The target was an Ecp2 effector protein domain-containing protein from leotiomyceta, or possibly one domain of it.

Target sequence: MHFTLLTLLTTALAISQQVSAAATLERRDDAKCYSGGGKWGNEDQKAEARTKARECCNEIGTVIVPTNTQLKRCVDYSNGKIQFRIKNGFGHDQTLNPVNCSVALNLFVYLCERGGYDDTSKGWRGRADPGEGCDP

Starting binder sequence: MEVEVIQDPKDIEIGDDLQVLIYYLAEMNGYKYKSKEFKEFVKEQKKKVREEFKKSKKNTKTLKFPYKKQ

A model of the two together, with the target as the first chain:
């Protein structure tokens, strides 16, 4: 498909309109980085982890998630396993889609050396935790 | 309805979610993270977001409150 440039511009503008005021006014001070445990690895392994998050979110697809409900996945990558979790913190049923899912998980790959979590925000609460295994 | 007073557009903070979204879009377009092309894409998208936010501010009813949202 050869619409990448047009898709890029349209997608960026549409998404910025959807989140512009909220993104500008709400800082992610609810998100925490783990201080211990496994690291993502080198930059190639971090890129792999971001791809795994995106693939996980694509497999979930577009679904309505009830309030206070979470979805968990455990995946392999070249440096071990990754526990992904998405929880609805909105206070009402909300639609999860591959884009907002990927953002909520990849926050902790881009910004945290050992992964991280968000248990308190009033929105999508991500967790991305690299290590040797996943919790049940 | 509260209206938060917005500082100079150059000083508008891009929140973490929006920054990560822009990073995601850059990688979906084939720009390798931290490459020159990636950085240029991110800079341009942040500029566009700030411009759209400035337009939205001009279309809102402006009540000059002496307080800010926490």
């Amino acid at each position: 498909m050869h619409f990448t440039l047009l898709t890029l511009l349209t997608t960026a503008l549409a998404i910025s309109q959807q989140v512009s005021a909220a993104a500008t006014l709400e800082r992610r001070d609810d998100a925490k980085c783990y201080s211990g445990g496994g690291k993502w690895g080198n930059e190639d392994q971090k890129a792999e982890a971001r791809t795994k998050a995106r693939e996980c979110c694509n497999e979930i697809g577009t679904v309505i998630v009830p309030t206070n409900t979470q979805l968990k996945r455990c995946v392999d990558y070249s440096n071990g396993k990754i526990q992904f979790r998405i929880k609805n913190g909105f206070g009402h049923d909300q639609t999860l889609n591959p884009v907002n899912c990927s953002v909520a998980l990849n926050l902790f790959v881009y910004l945290c050396e050992r992964g991280g979590y968000d248990d308190t925000s009033k929105g999508w609460r991500g967790r991305a935790d690299p290590g040797e295994g996943c919790d049940p | 309805m509260e209206v938060e007073v917005i500082q100079d557009p150059k000083d508008i903070e891009i929140g973490d979610d929006l920054q990560v979204l822009i990073y995601y879009l850059a990688e979906m377009n084939g720009y390798k993270y931290k490459s020159k092309e990636f950085k240029e894409f991110v800079k341009e998208q942040k500029k566009k977001v700030r411009e759209e936010f400035k337009k939205s501010k001009k279309n809102t009813k402006t009540l000059k409150f002496p307080y800010k949202k926490q």

All structures and outcomes described here are computed predictions, and none has been checked by experiment.

## Variant 1: E27→R

The mutation E27→R was predicted to be highly deleterious. In the starting design, E27 on the binder's first helix formed a salt bridge with target R50 and a hydrogen bond to target Y110. With arginine there, the model could not place the binder reliably, probably because a positive charge now faced another positive charge.

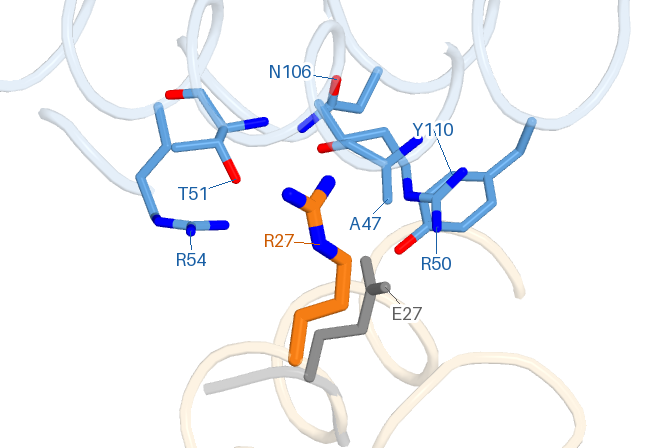
E27→R laid onto the earlier pose near target R50, R54 and Y110, with the old side chain gray, the new one orange and target residues blue. Each close-up shows one of several predicted models, with close polar atoms joined by dashes; some don't hold up in repeat predictions, and the text doesn't count them.

## Variant 2: I6→V

I6→V was predicted to be neutral, and the starting design remained the current lead. The binder moved somewhat, but neither side chain at this position on its first strand made lasting contact with the target.

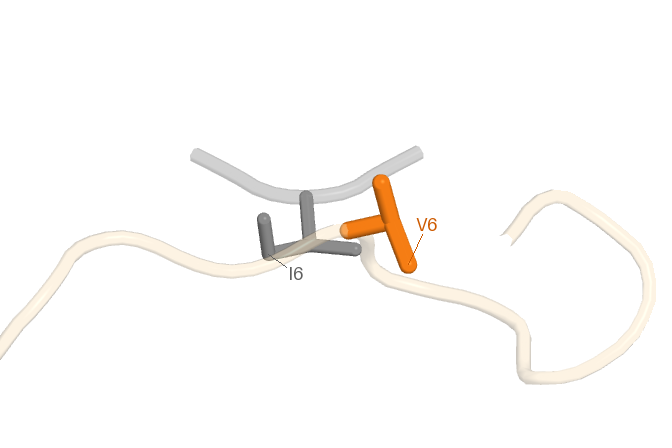
I6→V, with no target residue near enough to be drawn.

## Variant 3: E13→D + D17→S + E27→K

With E13→D + D17→S + E27→K, the binder was far less likely to bind, by the model. Binder E13, D17 and E27 had formed salt bridges with target R27, R28 and R50, respectively. The variant shortened the first acid, removed the second and reversed the charge of the third, and no dependable complex emerged. The reversal echoed variant 1, although any of the three could have contributed.

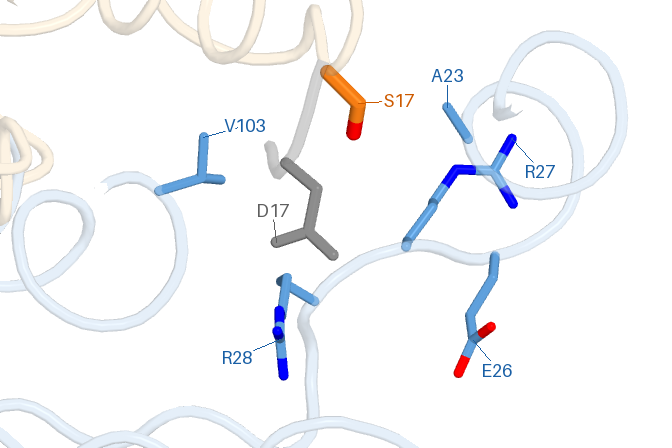
D17→S laid onto the earlier pose, near target E26, R27, R28 and V103.

## Variant 4: Y23→G + Y24→A

The calculation strongly disfavored Y23→G + Y24→A. On the binder's first helix, Y23 had rested against target Y110, and Y24 against target R54, V99 and S102. Removing both rings left the binding arrangement uncertain. Lost contact surface was a likely cause, and glycine may also have loosened the helix.

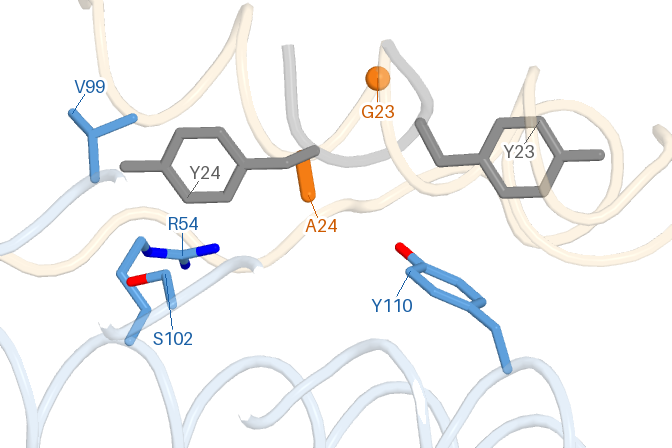
Y23→G and Y24→A, with target R54, V99, S102 and Y110.

## Variant 5: L21→M

L21→M was predicted to destabilize the complex. Leucine on the first helix had touched target I15 and V103. In a slightly altered orientation, methionine kept V103 but traded I15 for V99. Both side chains are hydrophobic, so shape, and perhaps the contact with I15, seemed to matter.

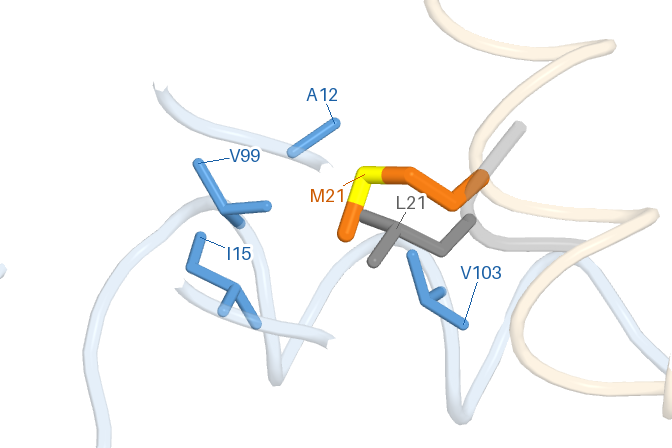
L21→M among target A12, I15, V99 and V103.

## Variant 6: I6→V + Y24→I

I6→V + Y24→I was predicted to be advantageous, and this variant became the current lead. Binder position 6 still had no regular partner. At position 24, isoleucine kept target S102 and exchanged R54 and V99 for V103 and N106, suggesting that a compact, branched side chain fitted this target helix better.

As the binder resettled, its Y23 gained a hydrogen bond to target Y110 involving the backbone. Binder D17 stopped nestling against target R28, and binder K34 lost its salt bridge with target E43. Since I6→V alone had been neutral, Y24→I was the likelier source of the gain.

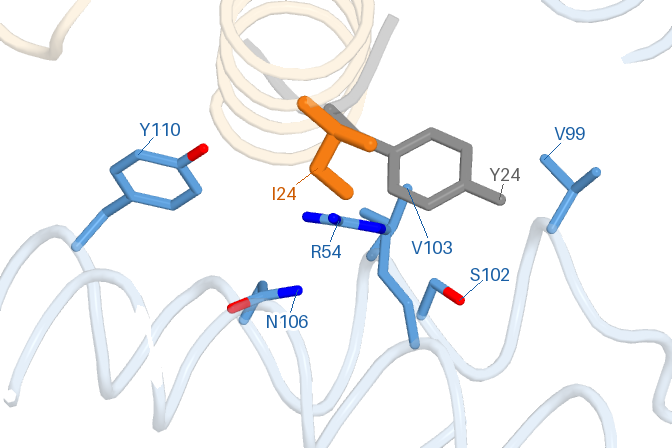
Y24→I, with target R54, V99, S102, V103, N106 and Y110.

## Variant 7: L25→V + S56→V

L25→V + S56→V was predicted to be tolerated, with no gain over the current lead. Binder L25 had lain against target L8 and A12, whereas the shorter valine only grazed target T11 after a small rearrangement. Loop position 56 had no consistent contact in either form. The leucine's contacts therefore appeared dispensable.

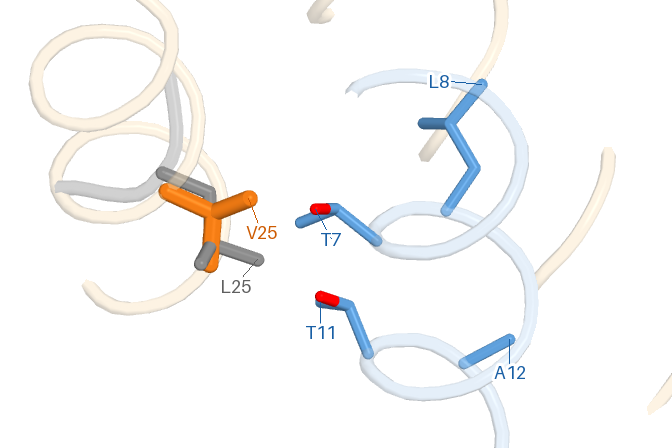
L25→V beside target T7, L8, T11 and A12.

## Variant 8: L21→F

The calculation neither favored nor disfavored L21→F, so leucine stayed. With some movement of the binder, phenylalanine retained target I15 and V103 and also reached V99. The site evidently had room for a ring, and keeping I15 may explain why it fared better than methionine had.

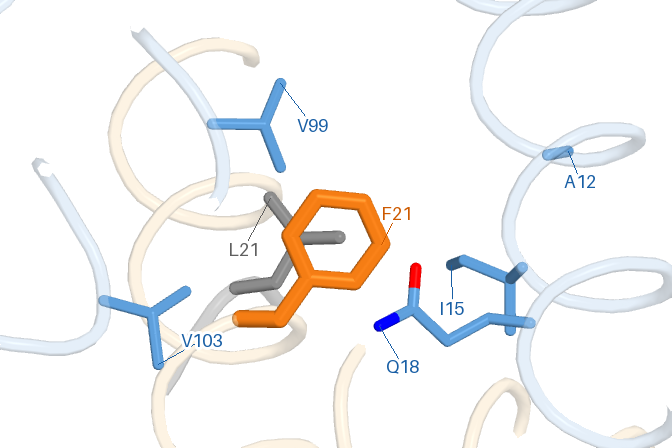
L21→F, with target I15, V99 and V103 among its neighbors.

## Variant 9: E13→I + L21→Q + K32→Q

E13→I + L21→Q + K32→Q was predicted to be severely damaging, and the binder's placement became unreliable. Isoleucine could not replace binder E13's salt bridge with target R27, and glutamine put a polar amide where L21 had met hydrophobic target I15 and V103. Either could have been costly. Binder K32 had no persistent contact to lose.

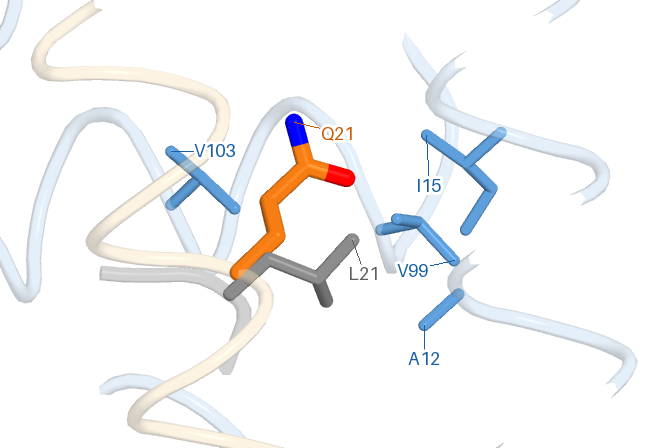
L21→Q laid onto the earlier pose, near target I15, V99 and V103.

## Variant 10: I14→K + Y23→N + L25→R

By the model, I14→K + Y23→N + L25→R made binding much less likely. Binder I14 had only brushed target T24, but Y23 had leaned on and hydrogen-bonded to target Y110, and L25 had met target L8 and A12. No credible complex was found. Losing the ring and putting a charge against a nonpolar patch were both plausible causes.

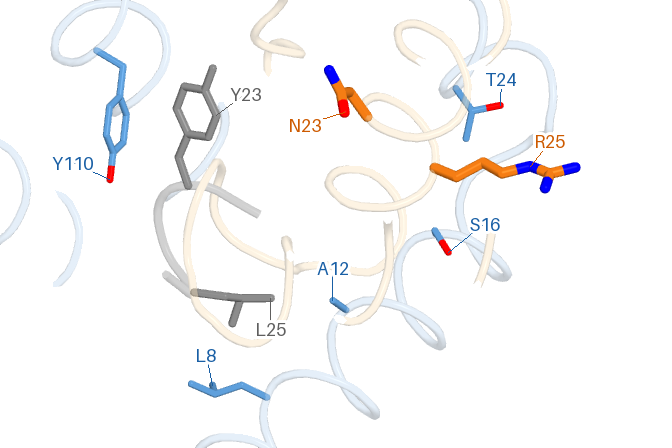
Y23→N and L25→R laid onto the earlier pose, with target L8, A12 and Y110.

## Variant 11: L25→F + E27→S

L25→F + E27→S was predicted to destabilize the complex greatly, leaving no trustworthy structure. Serine lacked the charge and reach with which binder E27 had engaged target R50 and Y110. Phenylalanine might also have crowded target L8 and A12, and the two effects could not be separated.

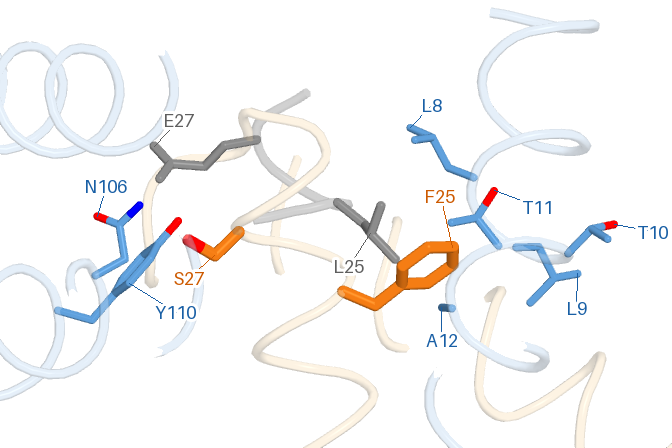
L25→F and E27→S laid onto the earlier pose, with target L8, A12, N106 and Y110.

## Variant 12: I12→V + D16→N

I12→V + D16→N was predicted to be neutral and was not carried forward. Binder I12, in a loop, had touched target L25, and binder D16 had hydrogen-bonded to the backbone of target R28. Both contacts faded as the binder repositioned, which suggested that neither was essential.

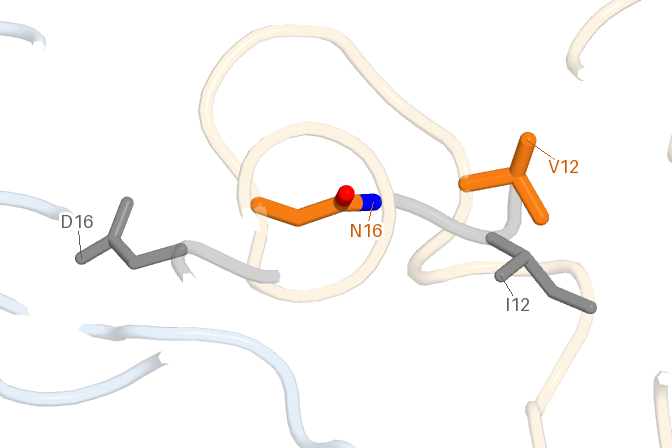
I12→V and D16→N, with the old binder laid onto the new pose and no target residue close enough to draw.

## Variant 13: L21→V

L21→V was disfavored by the calculation. The shorter valine held target V103 but no longer reached I15, and a new contact between binder D16 and target L107 in the adjusted complex did not compensate. Methionine had also lost I15 while phenylalanine had kept it, supporting the inference that bridging I15 and V103 mattered in this arrangement.

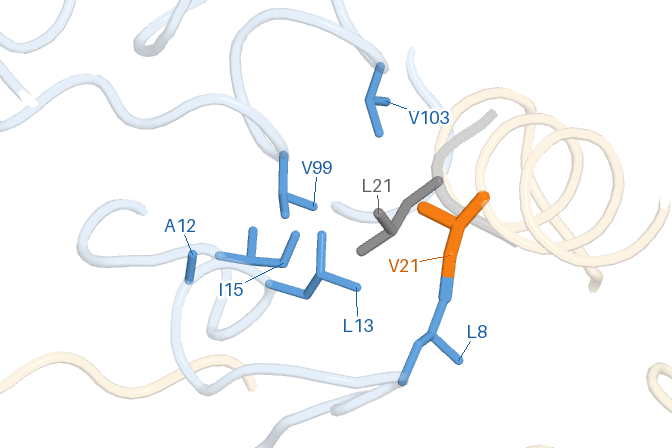
L21→V, with target A12, I15, V99 and V103.

## Variant 14: V20→T + I24→Y + F53→I

The model predicted V20→T + I24→Y + F53→I to be strongly deleterious and gave no reliable placement. Binder V20 had sat among target V103, N106, L107 and Y110, a largely nonpolar site that might not accommodate threonine's hydroxyl. I24→Y restored the starting tyrosine against the same helix, and F53→I removed a ring on the binder's second helix that had touched target S16. The blame could not be pinned on one mutation.

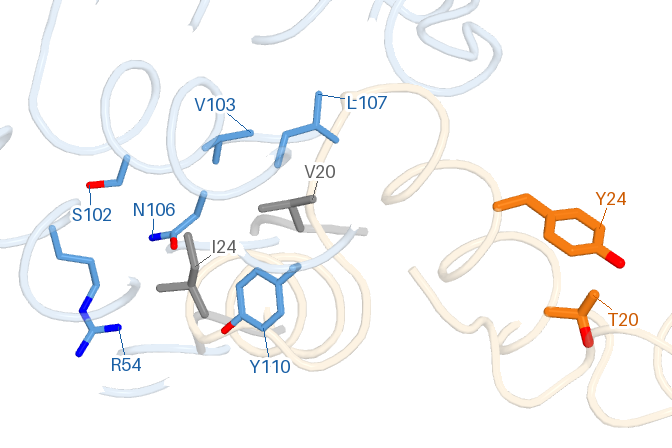
V20→T and I24→Y laid onto the earlier pose, with target S102, V103, N106, L107 and Y110.

## Variant 15: E27→D

With E27→D, the binder was less likely to bind, by the model. Aspartate kept the negative charge but paired with target R54, giving up glutamate's contacts with target R50 and Y110. The binder moved, and its V20 also lost target Y110. Charge alone was apparently insufficient, and glutamate's extra methylene seemed necessary to reach both partners.

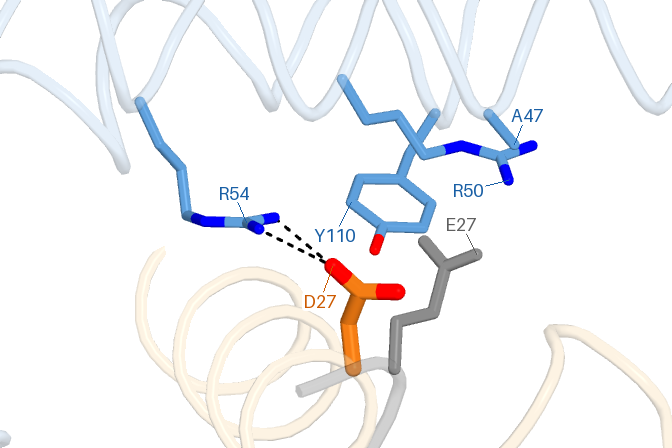
E27→D, with target A47, R50, R54 and Y110.

## Variant 16: E27→K + Q45→T

E27→K + Q45→T was predicted to be very damaging, and the complex could not be modelled with confidence. Binder Q45, on the second helix, had no lasting target contact, whereas E27 had held target R50 and Y110. Repulsion between lysine and R50 was the likeliest explanation, in line with the arginine in variant 1.

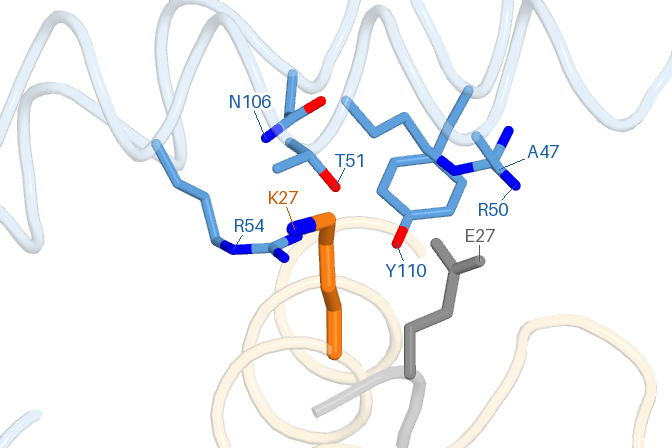
E27→K laid onto the earlier pose, near target R50, R54 and Y110.

## Variant 17: Y23→F + A26→G + T62→I

Y23→F + A26→G + T62→I was predicted to stabilize the complex, and all three mutations entered the current lead. After a modest repositioning, binder F23 still lay against target Y110, though without the tyrosine's hydrogen bond, suggesting that the ring was the useful part. Binder positions 26 and 62 had no regular target contact before or after. The contacts did not explain the gain, and no single mutation could be credited.

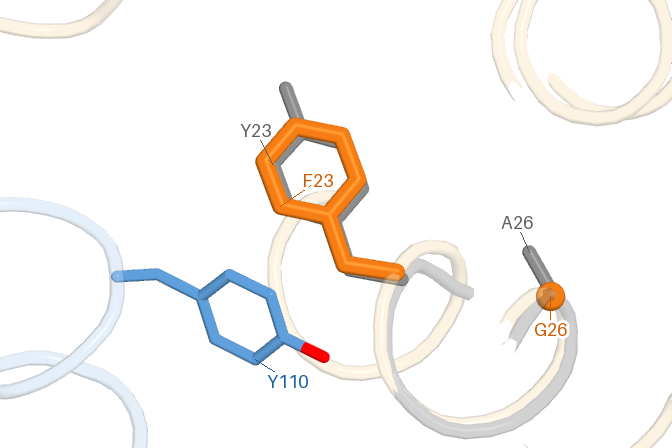
Y23→F and A26→G, with target Y110.

## Variant 18: K61→V

K61→V was predicted to be beneficial and joined the current lead. Neither lysine nor valine at this position on the binder's second strand made sustained target contact, yet the binder adopted a different binding arrangement. Valine suits β-strands and may have acted through the binder's own fold, but the contacts offered no direct explanation.

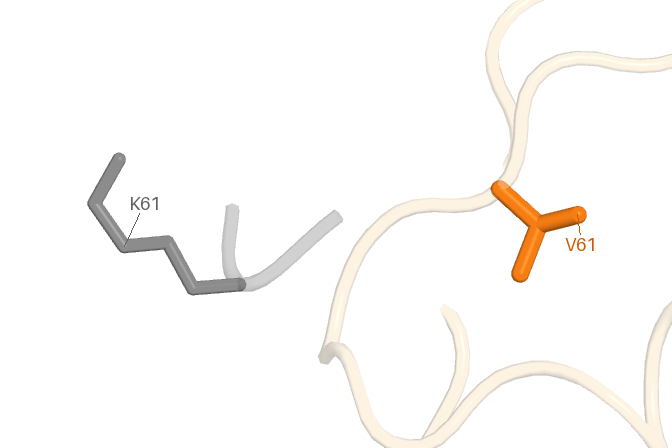
K61→V, with the old binder laid onto the new pose and no target residue within drawing range.

## What the predictions favored

The best design overall was variant 18, carrying I6→V + Y23→F + Y24→I + A26→G + K61→V + T62→I. It was far more likely to bind than the starting design, by the model, and its interface was predicted with confidence.

Final binder sequence: MEVEVVQDPKDIEIGDDLQVLIFILGEMNGYKYKSKEFKEFVKEQKKKVREEFKKSKKNTVILKFPYKKQ

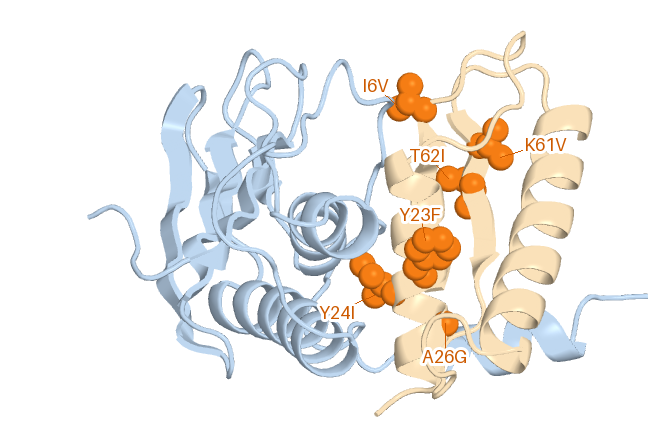
The whole final complex, with the target pale blue, the binder pale orange and the side chains that differ from the start as orange spheres.

Unlike the starting design, this binder laid its first strand along a target loop. Binder E4 made backbone hydrogen bonds with target A23 and L25, and binder V6 made one with target L25. Binder V3, L18 and L21 gathered around that same leucine, while binder D11 and D17 formed salt bridges with target R27 and R28. These features came from the final model and were not probed by further variants.

The predictions favored a hydrophobic face on the binder's first helix, set against the target helix bearing V103, N106, L107 and Y110. That meant valine at binder position 20, isoleucine in preference to tyrosine at 24, and an aromatic ring at 23 against Y110. At 21, leucine or phenylalanine did better than methionine or valine, although leucine's partner beside target V103 had changed from I15 to L25 by the end.

The clearest preference was for glutamate at binder position 27, with the charge and length to engage both target R50 and Y110. The calculations argued against a positive charge or a shorter side chain there. Less conclusively, since those mutations came in groups, they also argued against stripping the acids that faced the target's arginines, or putting tiny, polar or charged residues on the binder's hydrophobic face.